# Changing a nanobody against a DUF2508 domain-containing protein

The target was a DUF2508 domain-containing protein from Bacillaceae.

Target sequence: MFFRKKQKLSAAYDEKLIVLLDRSQKEWFQHRELLRLSFEQNDELEAQTKAAQAKYFFLFREAKKRKIRIKE

Starting nanobody, numbered sequentially along the chain: QVQLVESGGGLVQPGGSLRLSCAASGSTISDYSMGWYRQAPGEQRESVASMFPDGGIDYADSVKGRFTISRDNAKNTVALQMNSLKPEDTAVYYCHAEDPLYIFGPDYWGQGTQVTVSS

Co-folded model of the target and the binder:
């Protein structure tokens, strides 16, 4: 509680990381749904879906490294 | 909803090996971020190894090259092979699970298994 100055700067970074996690998950799921609905092989959409997944898990690993408590 | 039970801890000499196992129930582990943490007396719990649903694996620098995390889908278990053990590895080891897609969901922990490395 009395460490609010240092935690406040860290909390701003953590808040941005949480927003990026949420946004990257939505992007990944949107691409995944488009790929599921595709009637033809779509190499570009498949690559975009894999990239979105990789972005999400990169951010998830960053959140774990910072010990962000987004679970309450 | 997910229950974790660790086993395989014990007393071992420096340079020895142990294999920890974590049996999961309530859900399949393939959808979860699984990991091993350890805590020595008077210290904070620290990450040792993590395995993610996309196939990614992270190790703490202090165990890299000596420890190997693995998964057995048929048994719904996660294992930690610990080789070249050092006295510094002495701790209670905990299995951990979380759903990386449910960011407000709970963490699940096992009861812990003691690993002691001493001559």
């Amino acid at each position: 509680m009395f460490f609010r100055k240092k935690q406040k700067l860290s909390a701003a970074y953590d808040e941005k990381l949480i927003v990026l996690l949420d946004r990257s998950q939505k992007e990944w799921f949107q691409h995944r749904e488009l790929l599921r609905l595709s009637f033809e092989q779509n190499d570009e959409l498949e690559a975009q879906t894999k990239a979105a997944q990789a972005k999400y898990f990169f951010l998830f690993r960053e959140a774990k490294k910072r010990k962000i408590r987004i679970k309450e | 909803q997910v229950q974790l039970v660790e086993s395989g801890g014990g007393l071992v000499q420096p340079g020895g090996s142990l294999r920890l196992s974590c049996a999961a129930s309530g859900s399949t582990i393939s959808d979860y971020s699984m990991g091993w943490y350890r805590q020595a007396p008077g210290e904070q719990r620290e990450s040792v190894a993590s395995m993610f649903p996309d196939g990614g694996i992270d190790y703490a620098d202090s165990v890299k090259g000596r420890f190997t995390i693995s998964r057995d889908n048929a048994k719904n278990t996660v294992a930690l092979q610990m080789n070249s053990l050092k006295p510094e590895d002495t701790a209670v080891y905990y299995c951990h699970a979380e759903d990386p897609l449910y960011i407000f969901g709970p963490d699940y922990w096992g009861q812990g298994t003691q690993v002691t490395v001493s001559s």

All structures and binding effects described here were predicted by computation, and none was measured.

Design 1. P100I, applied to the starting nanobody as the template, yielded a looser predicted binder. In CDR3, P100 had rested against the target's F57 and F60 and made a backbone hydrogen bond to its Y56. The variant could not be placed reliably on the target. Isoleucine branches right beside the backbone and may have fitted this aromatic patch poorly. The template was kept.

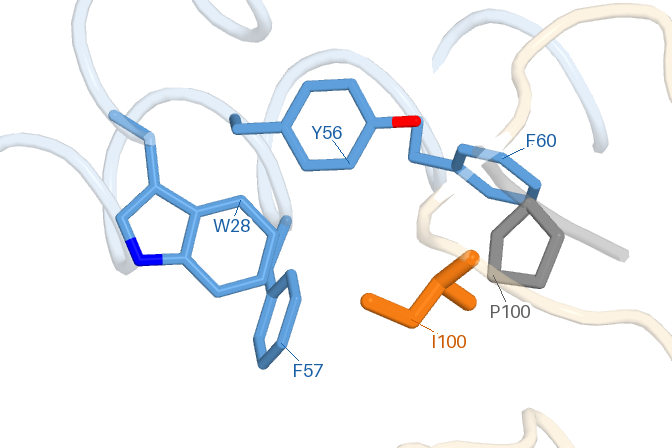
P100I beside target W28, Y56, F57 and F60, with the old side chain gray, the new one orange and target residues blue. These views use one predicted model apiece and draw its polar contacts as dashes; the text goes by what most predictions agree on, which may be fewer bonds.

Design 2. Given P53Y+D54M+D58W+D99N, the model expected diminished binding. In CDR2, P53 and D54 had lain against target F57, and D58 had formed a salt bridge with target R61; D99 in CDR3 had no regular partner. No dependable binding position emerged. Losing the charge pair or crowding F57 could have been responsible, but the changes could not be judged separately and were all dropped.

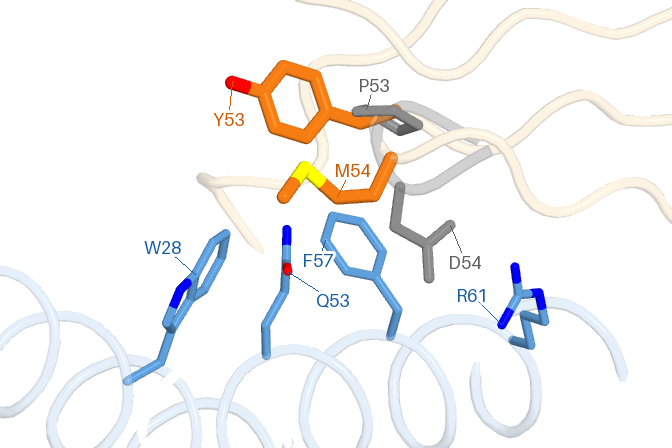
D54M and P53Y near target W28, Q53, F57 and R61, with the variant laid onto the earlier design's pose.

Design 3. Predicted affinity following P100S+F104E turned out lower, and the template stayed. Both changes replaced nonpolar CDR3 side chains with polar ones: P100 had touched target F57 and F60, and F104 had touched target I70. The modelled complex was uncertain, but serine and glutamate would plausibly cover these greasy surfaces less well.

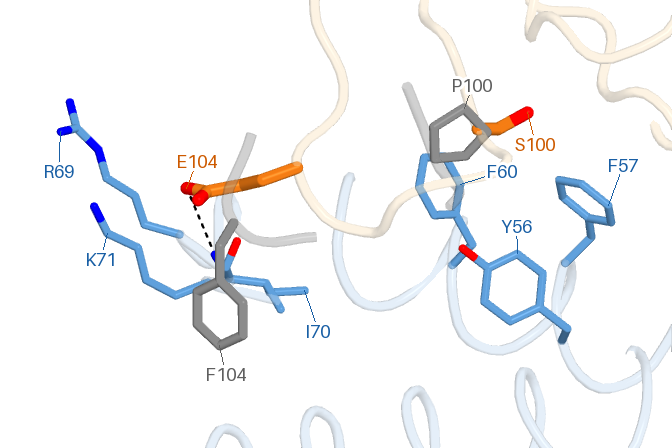
P100S and F104E with target Y56, F57, F60, R69, I70 and K71.

Design 4. Predicted binding with F52V improved. The CDR2 phenylalanine had leaned on the target's F60, R61 and K64, whereas valine sat against F57, F60 and R61. The binder's D58 gained a salt bridge to target K65, while framework Y37 lost its hydrogen bond to target K64. The smaller side chain may have let CDR2 settle more comfortably against the helix. This design became the template.

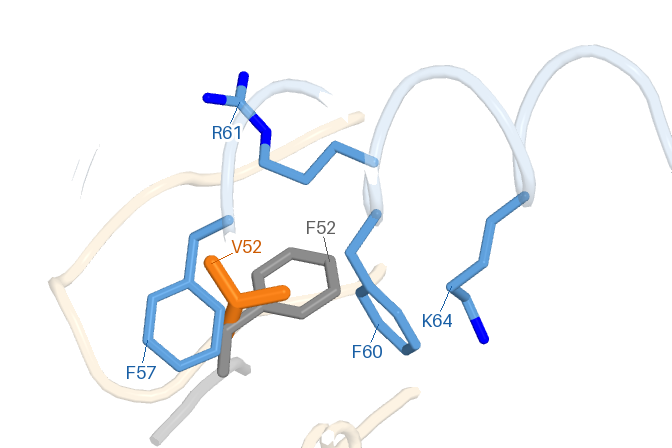
F52V among target F57, F60, R61 and K64.

Design 5. Given F104R+D107E, the variant was expected to roughly equal the template in binding. In CDR3, F104 had lain against target I70; arginine instead lay along target K71 and E72 and hydrogen-bonded to the E72 backbone. Binder position 107, previously without a steady partner, now grazed K71. The new contacts seemingly offset the lost hydrophobic one, and neither change was carried forward.

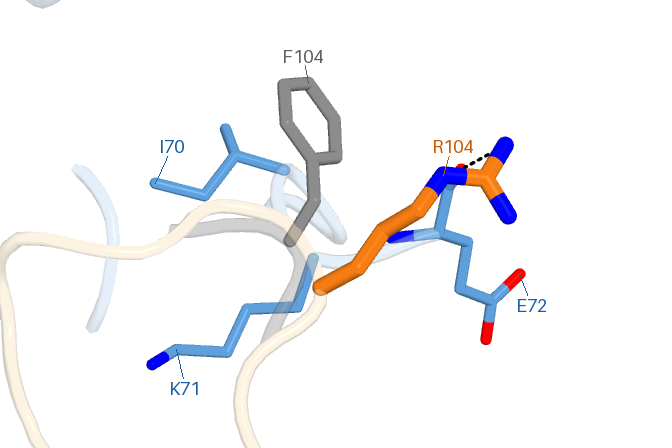
F104R beside target I70, K71 and E72.

Design 6. L101Y+P106A, applied to the template, yielded a looser binder in the prediction and was set aside. In CDR3, L101 had packed against target F29 and Y56, with its backbone hydrogen-bonded to target Q25, while P106 made no lasting contact. The variant's position was unresolved. Tyrosine may have been too bulky here, or removing the proline may have loosened the loop.

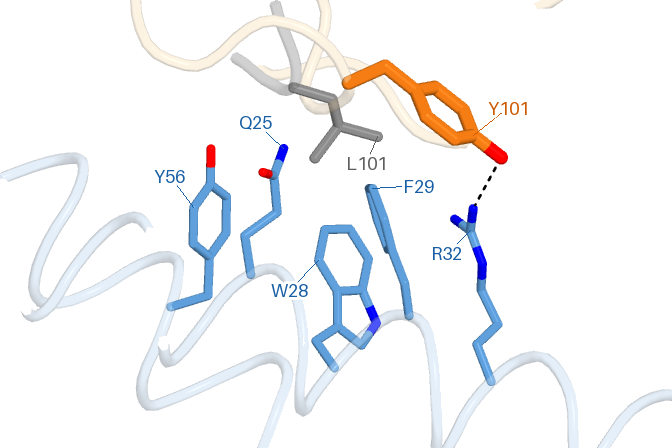
L101Y near target Q25, W28, F29, R32 and Y56.

Design 7. Given S33L+G56S+P100L+I103P, the model expected sharply diminished binding. The binder's S33, in CDR1, and P100 had both contacted target F60. Its G56, in CDR2, had only brushed target R61, and its I103, in CDR3, had brushed target Y56. With every CDR altered and no trustworthy complex, the loss could not be assigned to any one change. The template stood.

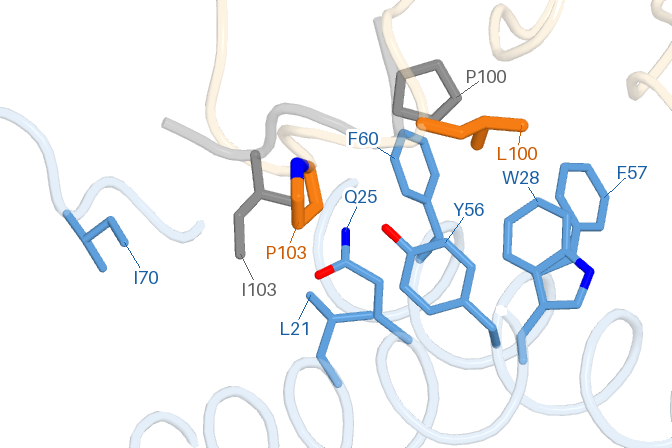
P100L and I103P with target L21, Q25, W28, Y56, F57, F60 and I70.

Design 8. Computed affinity following S33P+D58Y+F104L+D107Y turned out much lower, so none of these was kept. S33 had met target F60, F104 had met target I70, and D107 had no steady partner. D58 had paired with target R61 and K65, which uncharged tyrosine could not do in the same way. That was a plausible cause, although no reliable placement was available to check it.

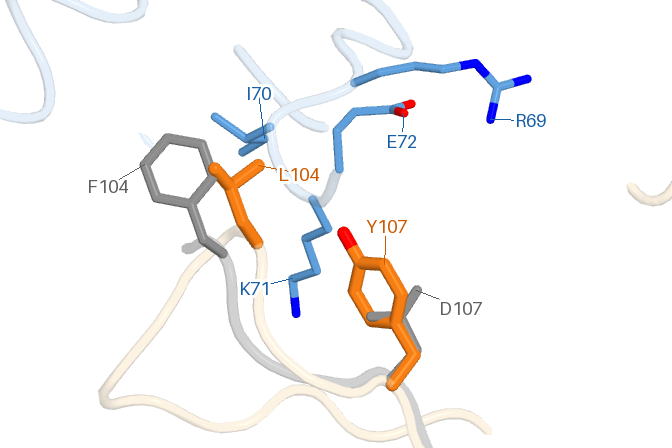
F104L and D107Y near target R69, I70, K71 and E72, with the variant laid onto the earlier design's pose.

Design 9. Predicted binding with G56P+L101R worsened greatly, leaving the template in place. The binder's G56 had skimmed target R61, and L101 had sat against target F29 and Y56. The model found no convincing arrangement. Proline forbids many backbone angles that glycine allows, and arginine brought a charge to an aromatic surface, so either could have contributed.

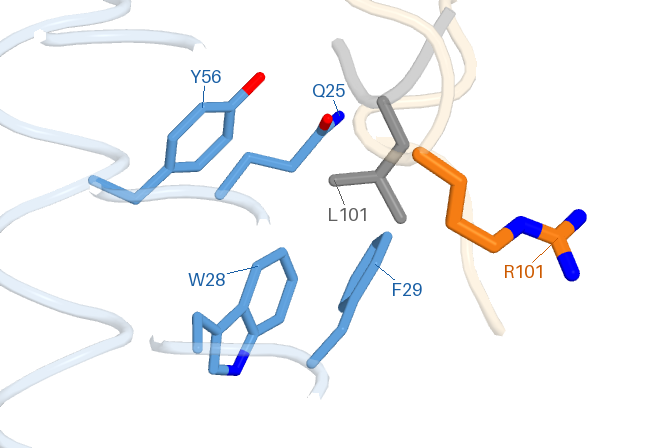
L101R beside target Q25, W28, F29 and Y56.

Design 10. Given S33A+P53T+G56A+I57P, the variant was expected to fall far short of the template, and it was discarded. S33 and P53 had packed against target F60 and F57, respectively. The binder's G56 had lain at the edge of target R61, to which its I57 made a backbone hydrogen bond. The variant's placement was uncertain. Having several neighbouring residues replaced may have distorted CDR2, but no single cause could be identified.

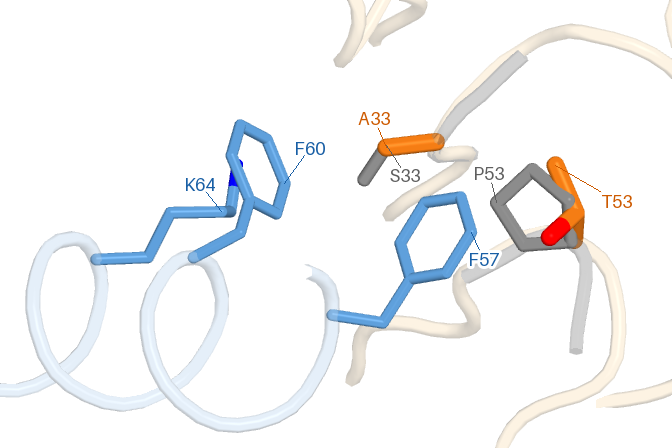
P53T and S33A near target F57, F60 and K64, with the variant laid onto the earlier design's pose.

Design 11. G56S+E98D+Y102R+I103V, applied to the template, yielded a looser predicted binder. At CDR3 position 98, the shorter aspartate kept the salt bridge to target K64 but lost glutamate's contact with target F60. Meanwhile, the binder's S56 pressed against target R61, V103 reached target L21 and F60, and position 102 still had no consistent partner. These mixed shifts did not clearly explain the decline, and the template was retained.

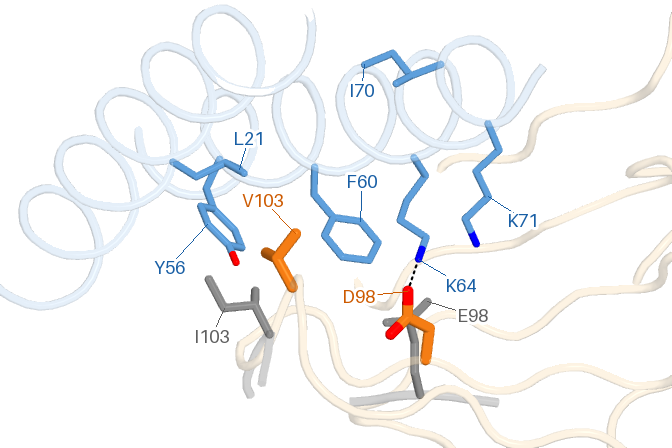
I103V and E98D with target L21, Y56, F60, K64, I70 and K71.

Design 12. Given D58G, the model expected greatly diminished binding. This lone change removed the CDR2 carboxylate that had bridged target R61 and K65, and no dependable complex remained. The result suggested that these charge pairs anchored the binder, although glycine's flexibility may also have mattered. It agreed with designs 2 and 8, which had also lost this aspartate. D58 stayed.

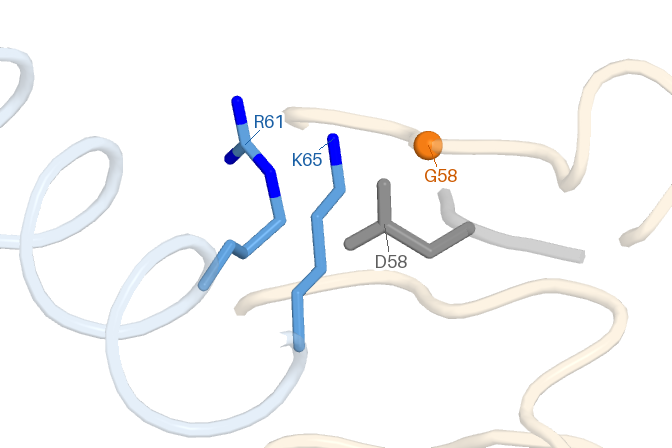
D58G opposite target R61 and K65.

Design 13. Predicted affinity following D54H+Y102N turned out lower. Histidine preserved D54's contact with target F57 and added packing and a hydrogen bond with target Q53. N102 grazed target K71, where tyrosine had made no steady contact. The contacts did not account for the loss, a reminder that an extra hydrogen bond need not improve a design. Both changes were dropped.

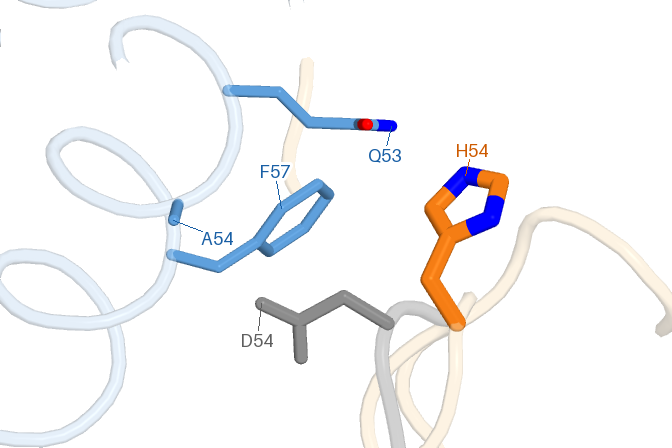
D54H beside target Q53, A54 and F57.

Design 14. Modelled binding with L101R+G105Y worsened, and the template was unchanged. Arginine again replaced the leucine that had faced target F29 and Y56, while tyrosine replaced a CDR3 glycine with no regular target contact. As in design 9, the binder could not be positioned with confidence. The repeat cast suspicion on a large, charged residue at 101, though L101R was never tested alone.

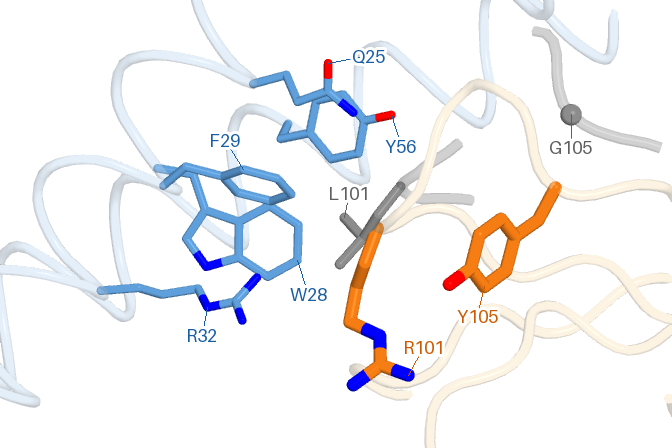
L101R and G105Y with target Q25, W28, F29, R32 and Y56.

Design 15. Given S33Y+P100L, the variant was expected to surpass the template in binding. Y33 kept serine's contact with target F60 and extended to target K64. L100 retained proline's contacts with target F57 and F60 and the backbone hydrogen bond to Y56, and added packing against the target's W28 and Y56. Elsewhere, the binder's D31 gained a salt bridge to target R32, while V52 lost touch with F60 and L101 with Y56. Leucine branches farther from the backbone than the isoleucine of design 1 and may have filled the aromatic patch better. Yet P100L had also appeared in design 7, so its company evidently mattered, and the credit belonged to the pair. This became the template.

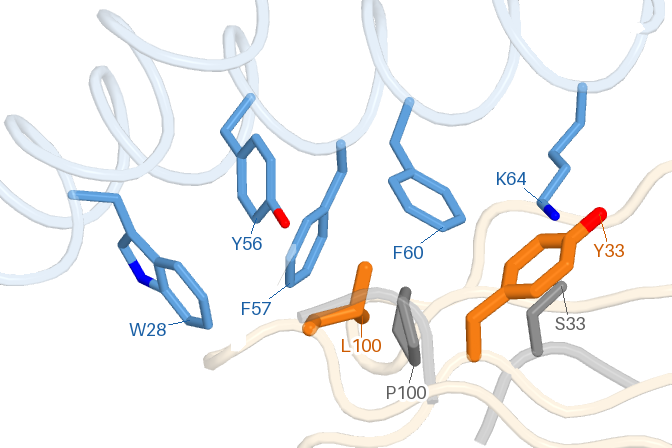
P100L and S33Y against target W28, Y56, F57, F60 and K64.

Design 16. E98D+L101G+Y102R+I103P, applied to the new template, yielded a tighter predicted binder. D98 preserved the contact with target F60 and the salt bridges to target K64 and K71. G101 gave up leucine's packing on target W28 but kept the backbone hydrogen bond to target Q25. Position 102 shifted from brushing Q25 to brushing K71. P103 exchanged isoleucine's contacts with target L21 and I70 for Q25 and F60, and its backbone hydrogen-bonded to K71. The binder's F104 also reached target I18, while D107 lost a salt bridge to K71. A flexible glycine and a rigid proline may together have reshaped CDR3. Since E98D, Y102R and I103P had each appeared in poorer designs, the gain seemed to depend on context. The whole set entered the template.

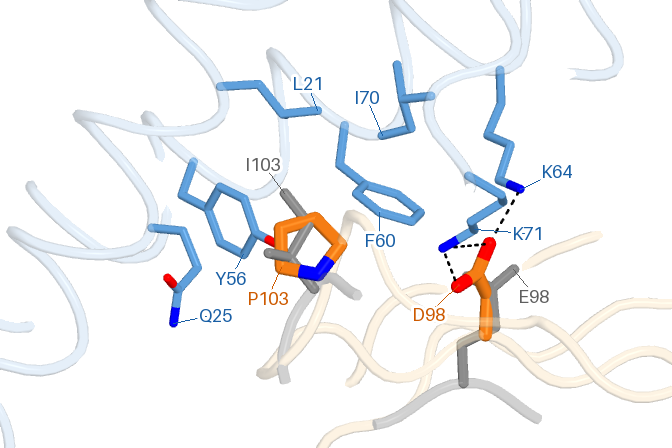
I103P and E98D with target L21, Q25, Y56, F60, K64, I70 and K71.

Design 17. Given P103I, the model expected diminished binding. The restored isoleucine kept the contact with target Q25 and the backbone hydrogen bond to target K71, but touched target L21 in place of F60. The binder's I57 also lost its backbone hydrogen bond to target R61, and F104 came away from target I70. This single reversal supported proline in this version of CDR3, perhaps because its ring held the loop in a suitable shape. P103 was retained.

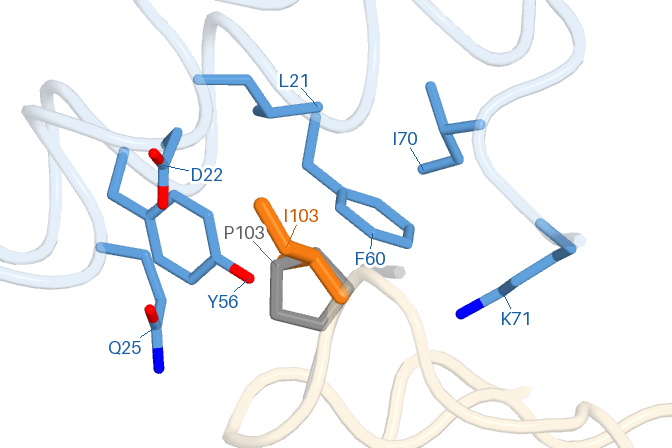
P103I among target L21, D22, Q25, Y56, F60, I70 and K71.

Design 18. Computed affinity following D31W+G56Y+P103F+G105W turned out far lower. The binder's D31 had formed a salt bridge with target R32, and its G56 had skimmed target R61. P103 had rested on target Q25 and F60, and both P103 and G105 had made backbone hydrogen bonds to target K71. The variant had no credible placement. Large aromatic rings at these compact positions may have crowded the interface or bent the loops, and none was adopted.

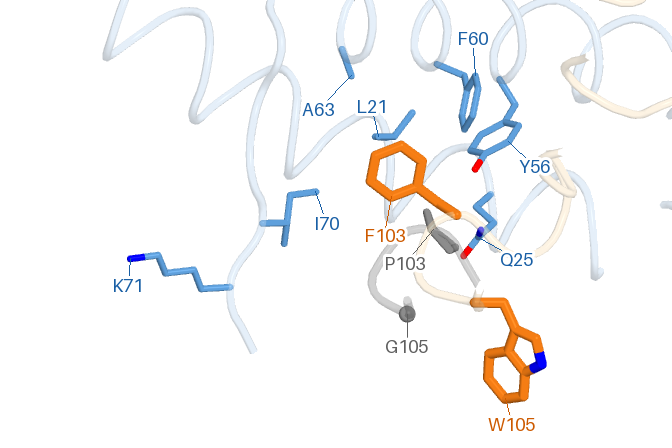
P103F and G105W with target L21, Q25, Y56, F60, A63, I70 and K71.

The best design overall was design 16, which carried S33Y+F52V+E98D+P100L+L101G+Y102R+I103P. It was predicted to bind far better than the starting nanobody, with a confidently modelled interface.

Final sequence: QVQLVESGGGLVQPGGSLRLSCAASGSTISDYYMGWYRQAPGEQRESVASMVPDGGIDYADSVKGRFTISRDNAKNTVALQMNSLKPEDTAVYYCHADDLGRPFGPDYWGQGTQVTVSS

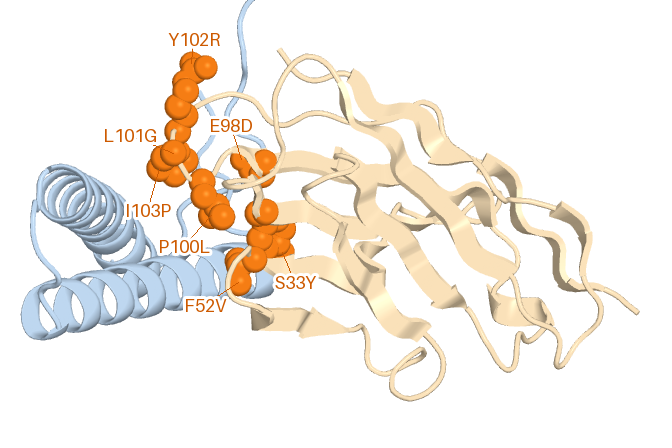
The final complex, with the target pale blue, the binder pale orange and the side chains that differ from the start shown as orange spheres.

The predictions favored a binder that covered the target's aromatic patch of W28, Y56, F57 and F60 with well-fitting side chains. Leucine at binder position 100 touched the whole patch and did well in partnership with tyrosine at 33, which lay on target F60 and K64. At binder position 52, valine was preferred to the larger phenylalanine, with P53 and D54 beside it on target F57.

Around that patch, the predictions favored acidic residues facing the target's positive charges. The binder's D58, paired with target R61 and K65, had the clearest support. D98 paired with target K64 and K71, and D31 with target R32. In CDR3, the favored arrangement had glycine at 101, proline at 103 and glycine at 105, making backbone hydrogen bonds to target Q25 and K71. The binder's F104 lay against target I18, D22 and I70, although arginine there had been tolerated alongside D107E in an earlier template.

The predictions argued against removing the acid at binder position 58, placing isoleucine at 100, or returning 103 to isoleucine in the final loop. Less certainly, because they were seen only in combinations, they disfavored serine at 100, tyrosine or arginine at 101, replacing the glycine at 56, and loading compact loop positions with large aromatic side chains.